Substitutions in a minibinder against a dinitrogenase iron-molybdenum cofactor biosynthesis domain-containing protein

The target was a dinitrogenase iron-molybdenum cofactor biosynthesis domain-containing protein.

Target sequence: MKKRILVPIEEPRGMESRIFEHFGRTPYFALLELGEGGEILRIEFPPNEGGHSGGFTHDWVLKLSPEIVLVRGMGPRGLGRLKSAGISVFQTDDETLKDAVAAFVQGRLRELAVPCHTENGHDCHRNRG

Starting binder sequence: SLRRKAMRLKVRLVDIKDPELRAMLKAIVDKAKNGELPPGIEVSVSYDEYGNMLVEIVVFNNPDKDYDSEDLDEDEIYQLFRYILDKYGIKV

Co-folded model of the target and the binder:
Amino acid sequence: MKKRILVPIEEPRGMESRIFEHFGRTPYFALLELGEGGEILRIEFPPNEGGHSGGFTHDWVLKLSPEIVLVRGMGPRGLGRLKSAGISVFQTDDETLKDAVAAFVQGRLRELAVPCHTENGHDCHRNRG
Amino acid sequence: SLRRKAMRLKVRLVDIKDPELRAMLKAIVDKAKNGELPPGIEVSVSYDEYGNMLVEIVVFNNPDKDYDSEDLDEDEIYQLFRYILDKYGIKV
């Protein structure tokens, strides 16, 4: 089964693209299609056009129709919106697209859960994978 | 309906800790106070029962969207402020 994966990036540099820290402020995405063996079948680098009508990055991501999103982190509104649309969101500590995709294929990334409410804004059950 | 489509943004200053966001808000409010807002945007400033500043921004000719800073994180507030600043040429 092929997989469509979206990753926020600083700028297009192929697989050496650096992952952008702030999902909500990212200038670009990498959009990858992986084959069943984890091979890259297709890669595109669409810009983030989420702000044109006062919308948010997560609304634009829904139009790109990924199945999987890899992020450094994500705010609770965006995470909830993506997950309610059936998108799986994984957290990565990797710095480049190449390393994050490799970690995902190897099953080393942790899927983010919808955060529980806390006074300090911390997730109640965030664990390292 | 005869209602004008608008983005309506309610901003409570207490919800903003990022100095960059506070500077962006100040720039918008200063334009309003000086009567320098271009057509298509309205800004009002009020205070709640505790004296905390509340800024209400209405951007006309925009899809209807209601936002409240109480329900937004700072990245989301940044995106809305950036949109307003860029659309109306407001410098920080």

All structures and binding changes described here were predicted by computation, and none was observed in an experiment.

The first step changed the binder from M to T at position 7, K to Y at 65, E to Y at 76 and Y to E at 78. Predicted affinity stood below that of the starting design. The variant had no reliable modelled pose, so only the old contacts offered clues. In the binder's second helix, E76 had formed a salt bridge with target R77 and Y78 had lain against target R25, while K65, on a strand, had hydrogen-bonded to the backbone of target S53. Any of these could have been disrupted.

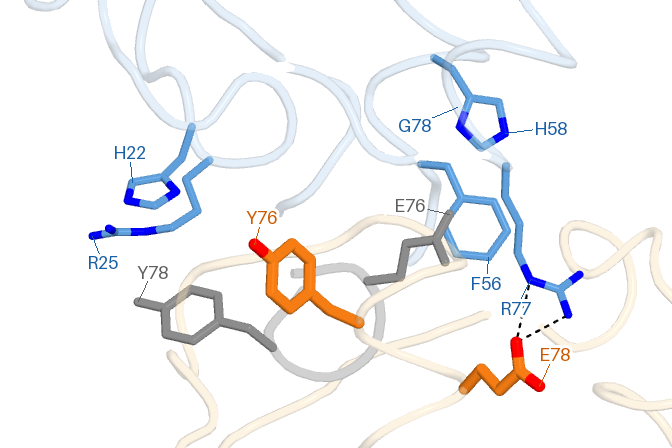
E to Y at 76 and Y to E at 78 near target R25, F56 and R77, with old side chains gray, new ones orange and target residues blue. These views use one predicted model apiece and draw its polar contacts as dashes; the text counts only contacts that most of the models share.

Step 2, again from the starting design, combined K to S at position 65, D to L at 75, Q to L at 79 and L to W at 80. The set was a predicted loss for binding, and its placement on the target was uncertain. Binder D75 had paired with target R25, and binder Q79 had hydrogen-bonded to target G24 and T57. Leucine's side chain can do neither, which may have contributed.

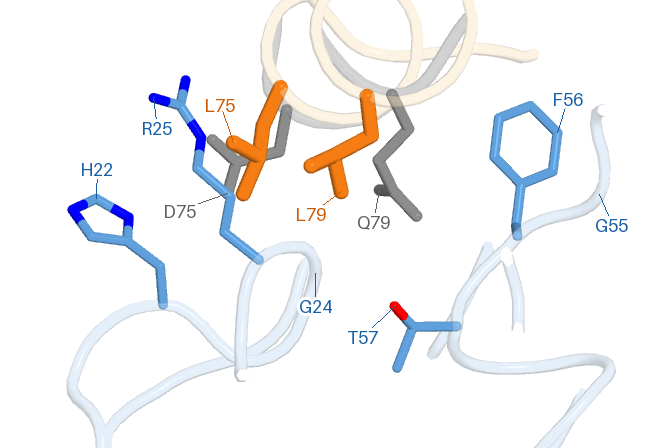
Q to L at 79 and D to L at 75, overlaid on the earlier pose, near target G24, R25 and T57.

Step 3 substituted L to V at position 80, in the second helix. According to the structural model, this left binding about the same. The shorter valine no longer reached target G54 but still touched target F56, suggesting that a modest hydrophobic side chain sufficed. Leucine was retained.

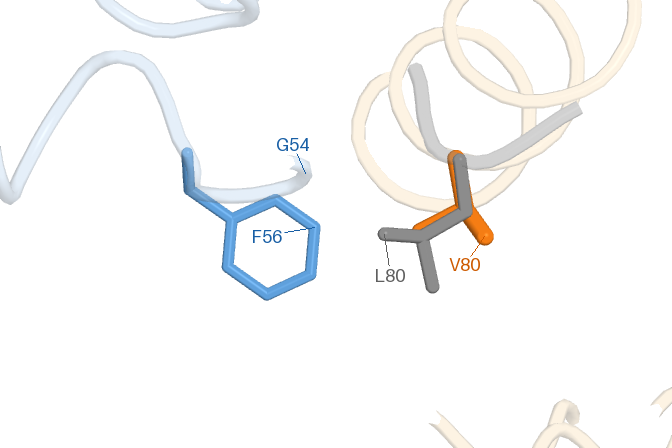
L to V at 80 beside target G54 and F56.

Step 4 substituted Y to W at position 78. The binder was then expected to grip the target more tightly than the starting design did. Both rings rested against target R25, but tryptophan's broader, electron-rich face may have suited the positively charged arginine better. Elsewhere, binder D73 gained contact with target G75, and binder E76 gained a hydrogen bond to target H58. This became the best design so far.

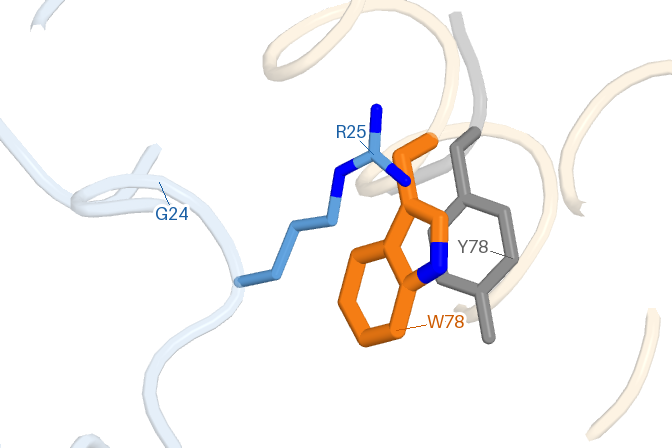
Y to W at 78 beside target G24 and R25.

Step 5 substituted E to P at position 74. Predicted binding held roughly steady. Both residues only grazed target R25, and proline is often tolerated near the start of a helix, where this one sat. The substitution was not kept.

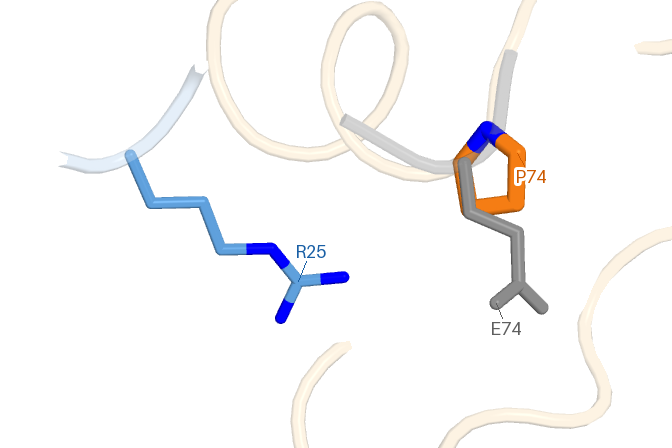
E to P at 74 near target R25.

Step 6 combined L to Y at position 21, D to G at 75, E to D at 76 and Y to V at 83. Computed affinity stood far below that of the best design so far, and no dependable complex emerged. Glycine removed the carboxylate that had paired with target R25, aspartate shortened the reach toward target H58 and R77, and valine replaced a ring that had covered target S53 and G54. Their separate effects could not be told apart.

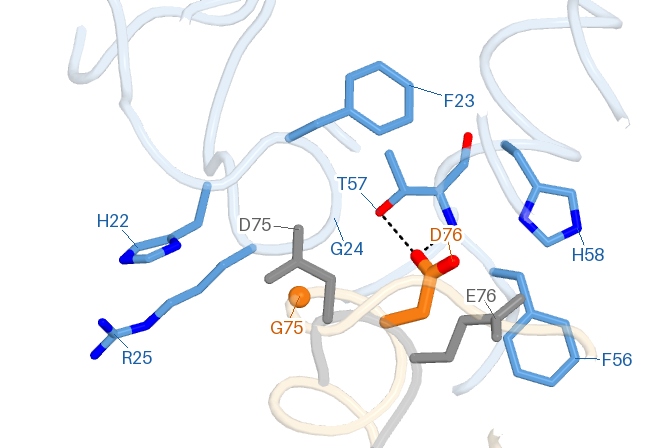
E to D at 76 and D to G at 75 near target G24, R25, F56 and H58.

Step 7 substituted D to T at position 73, in the loop before the second helix. This was a loss for binding in the prediction. Aspartate had sat against target G75 and P76, whereas threonine leaned on target R77. Binder E76 traded its salt bridge with target R77 for one with target R81, and binder Q79 traded its hydrogen bond to target G24 for one to target G50. A small loop substitution thus appeared to shift its neighbors into a less favorable arrangement, and it was discarded.

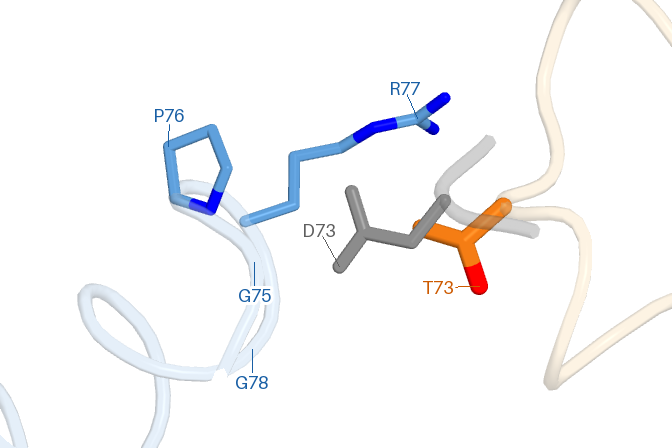
D to T at 73 beside target G75, P76, R77 and G78.

Step 8 combined E to N at position 76, W to H at 78 and Q to S at 79. The model indicated that these greatly decreased binding, and it could not place the binder with confidence. All three side chains became smaller, and position 76 lost its charge, plausibly weakening the helix's hold on target R25, F56, T57 and R77.

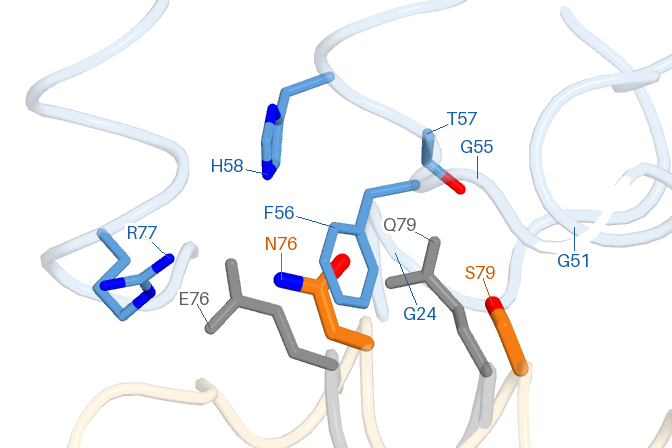
Q to S at 79 and E to N at 76, overlaid on the earlier pose, near target F56, T57, H58 and R77.

Step 9 substituted L to Y at position 80. The binder was predicted to grip far more loosely than the best design so far, with no trustworthy pose. Leucine had nestled against target F56. Since valine had been tolerated earlier, tyrosine was probably too bulky or too polar for this spot.

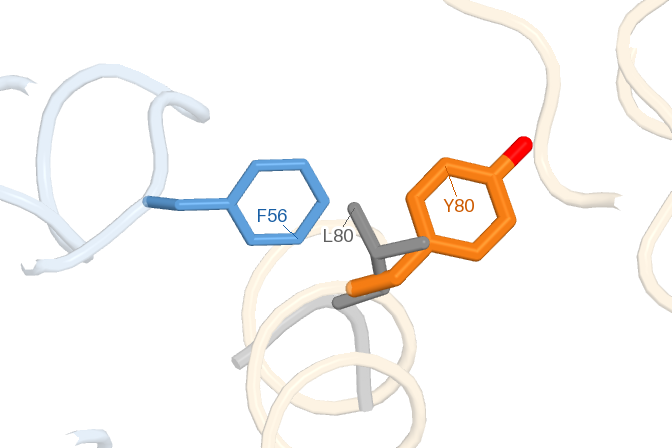
L to Y at 80 beside target F56.

Step 10 combined D to E at position 71, D to Y at 73, D to Y at 75 and Q to F at 79. Modelled binding worsened sharply, and the binding arrangement was unresolved. Three large rings replaced compact polar groups that had fitted against target G75 and P76, G24 and R25, and T57. Crowding and lost polar bonds were both plausible causes.

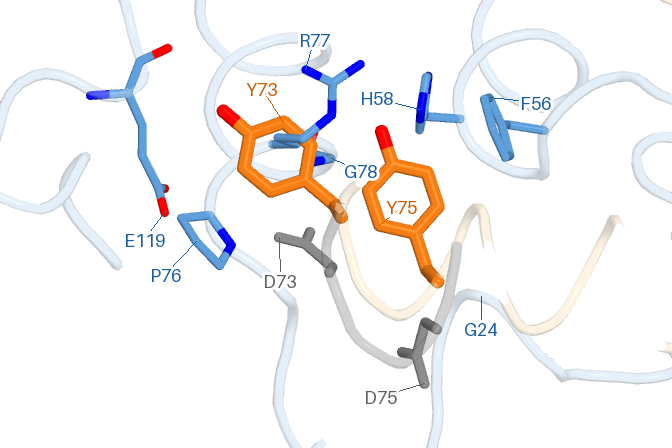
D to Y at both 73 and 75, overlaid on the earlier pose, near target G24, P76, R77 and G78.

Step 11 combined E to M at position 20, D to A at 73, E to I at 76 and L to S at 80. Predicted affinity fell far below that of the best design so far, without a credible pose. Binder E20, in the first helix, had formed a salt bridge with target R25, as binder E76 had with target R77. Stripping acids from around these arginines probably hurt, as might placing a small polar serine beside target F56.

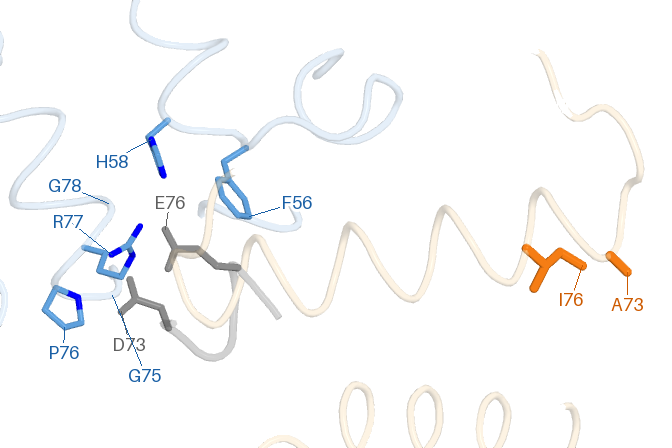
E to I at 76 and D to A at 73, overlaid on the earlier pose, near target F56, H58, P76 and R77.

Step 12 combined D to E at position 18, N to E at 62, E to P at 74 and Q to E at 79. Together they were a large predicted gain for binding. Binder E18, in a loop, kept the salt bridge to target R25 with a longer side chain, and binder E62 brushed target S53. Binder E79 lost glutamine's hydrogen bond to the backbone of target G24, which a carboxylate cannot donate, but still bonded to target T57 and lay against target G24 and F56. Binder Y83 lost contact with target G54.

The added negative charge may have suited this arginine-bearing surface, but the contacts did not explain so large a gain. Proline at 74 had made little difference alone, and the other substitutions were not isolated. All four were carried forward.

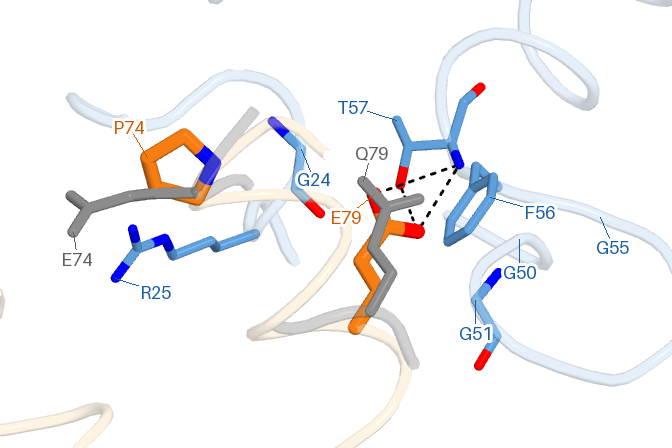
Q to E at 79 and E to P at 74 near target G24, R25, F56 and T57.

Step 13 combined A to S at position 6, D to N at 15 and F to Y at 60. According to the model, these increased binding. None of these strand and loop positions touched the target consistently before or after, so direct contacts offered no explanation. An effect on the binder's own fold was possible. This variant became the best design so far.

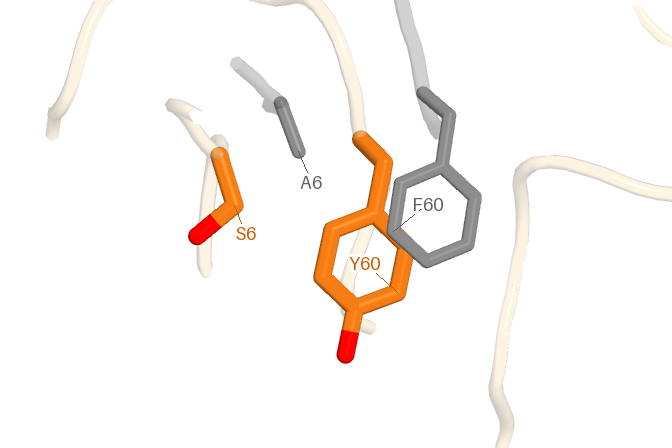
A to S at 6 and F to Y at 60, with no target residue close enough to be drawn.

Step 14 combined L to A at position 72, P to Q at 74, D to R at 75 and E to H at 76. The expected grip was much looser than that of the best design so far, and the pose was uncertain. The acids that had paired with target R25 and R77 were gone, and the new arginine might have repelled target R25.

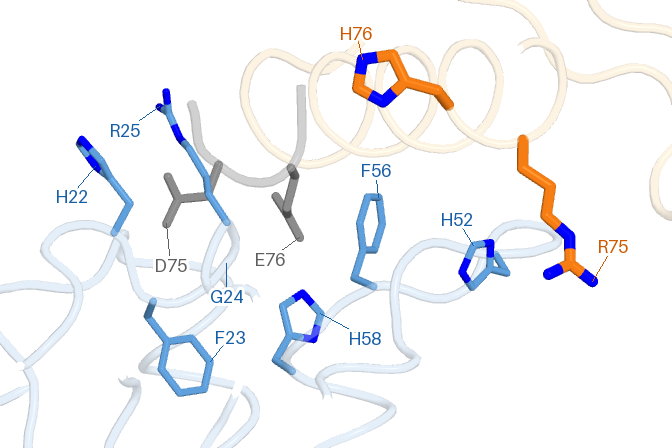
E to H at 76 and D to R at 75, overlaid on the earlier pose, near target R25, F56 and H58.

Step 15 combined Y to L at position 67, L to Q at 72 and D to Y at 73. Computed binding worsened greatly, with no convincing complex. Binder Y67 had hydrogen-bonded to the backbone of target G54 and rested on target F56. Binder D73 by now bonded to the backbone of target R77 and G78, at the start of a helix, where exposed amide groups welcome a carboxylate. Losing either anchor could have mattered.

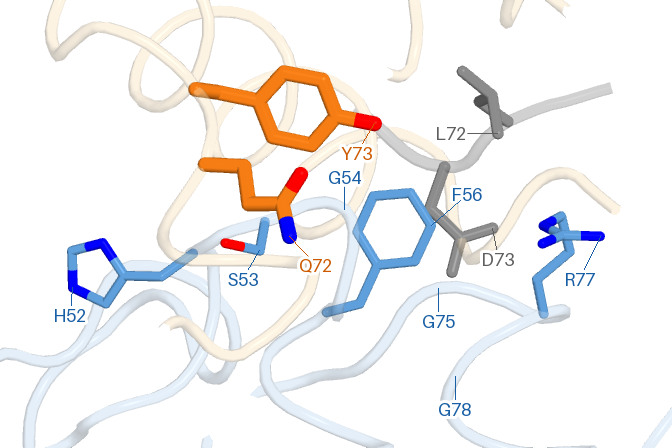
D to Y at 73 and L to Q at 72, overlaid on the earlier pose, near target F56, G75, R77 and G78.

Step 16 substituted W to Y at position 78, restoring the original residue. Predicted affinity stood below that of the best design so far. Tyrosine still touched target R25, so the difference presumably lay in the quality of that contact. Tryptophan, now favored in two backgrounds, stayed.

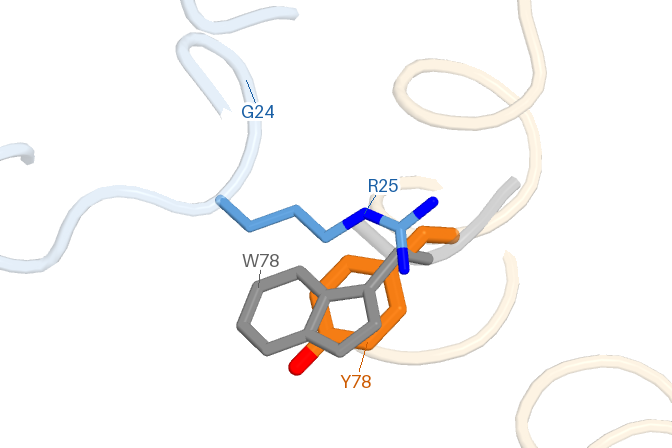
W to Y at 78 beside target G24 and R25.

Step 17 combined E to D at position 18, E to D at 76 and L to M at 80. This was a large loss for binding in the model. Binder D18 still paired with target R25, and binder M80 still touched target F56. Binder D76, however, kept target F56 and H58 while losing target R77, suggesting that it was too short to span the site.

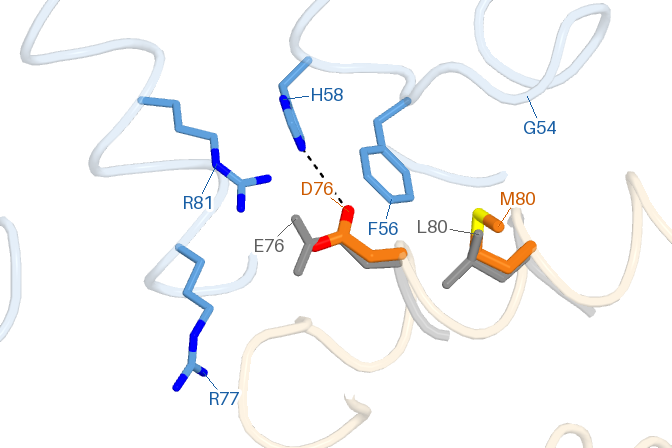
E to D at 76 and L to M at 80 near target F56, H58 and R77.

Step 18 substituted Y to P at position 67. The model predicted a steep decrease in binding and found no reliable placement. Proline removed the side chain that had reached target G54 and F56. Lacking a backbone amide hydrogen, it may also have disrupted the binder's strand.

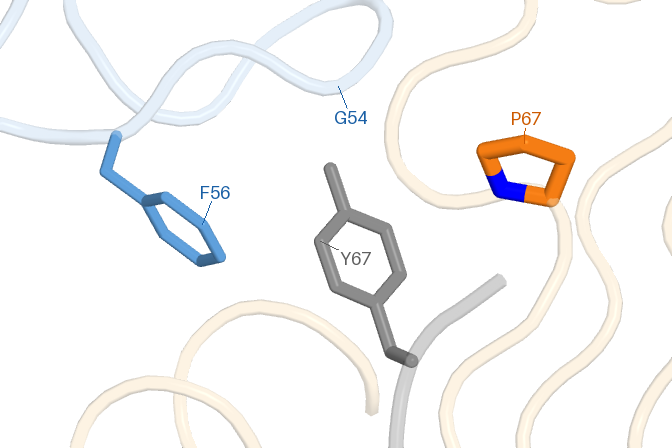
Y to P at 67, overlaid on the earlier pose, beside target G54 and F56.

Step 19 combined E to D at position 18, L to A at 72 and E to D at 76. The binder was expected to grip much more loosely than the best design so far. This time binder D76 kept the salt bridge to target R77 but lost target H58. Binder A72 no longer brushed target F56, binder Y83 lost target H52, and binder D18 still paired with target R25. As in step 17, aspartate at 76 made only part of glutamate's contacts, although both variants also shortened position 18, so the cause remained unproven.

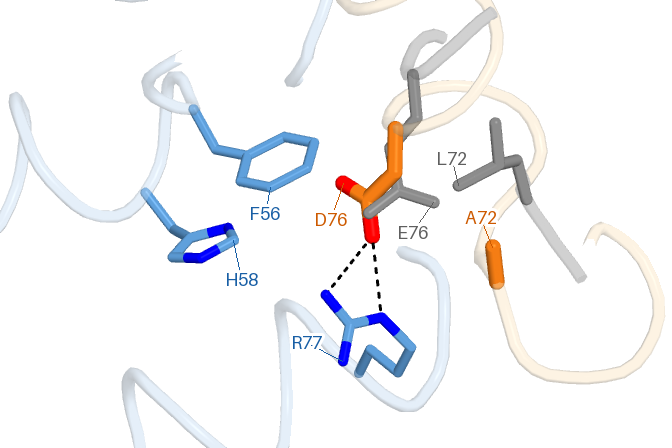
E to D at 76 and L to A at 72 near target F56, H58 and R77.

The best design overall came from step 13 and carried the substitutions of steps 4, 12 and 13. It had a confidently modelled interface and was predicted to bind far better than the starting design.

Final binder sequence: SLRRKSMRLKVRLVNIKEPELRAMLKAIVDKAKNGELPPGIEVSVSYDEYGNMLVEIVVYNEPDKDYDSEDLDPDEIWELFRYILDKYGIKV

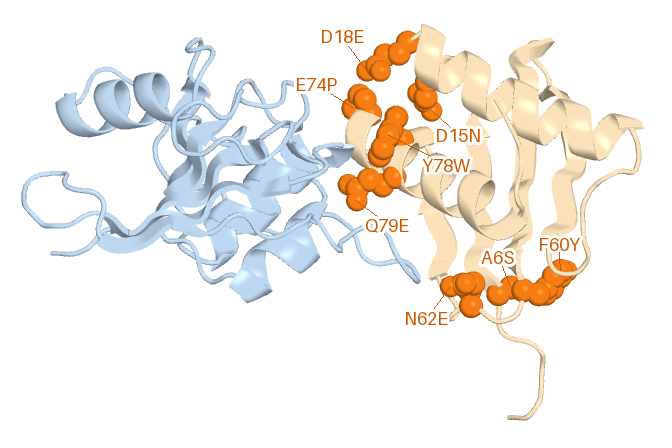
The final complex, with the target pale blue, the binder pale orange and side chains that differ from the start as orange spheres.

For this target, the predictions favored acidic and aromatic side chains around two arginines and the glycine-rich loop ending in F56. Target R25 was met by binder E18, E20 and D75 and by tryptophan at 78, the best-supported single improvement. The region of target R77 favored aspartate at binder position 73, alongside a backbone hydrogen bond from binder D71. Glutamate at binder position 76 was long enough to reach both target H58 and R77, though it was never varied alone. Binder E79 bonded to target T57, while binder Y67 and Y83 covered the target loop, and binder position 80 suited a modest aliphatic residue such as leucine or valine against target F56.

The predictions argued directly against proline at binder position 67, threonine at 73 and tyrosine at 80. With less certainty, because the substitutions came in groups, they also argued against shortening the binder's E76, removing the acids facing the target's arginines, or crowding those polar sites with large rings.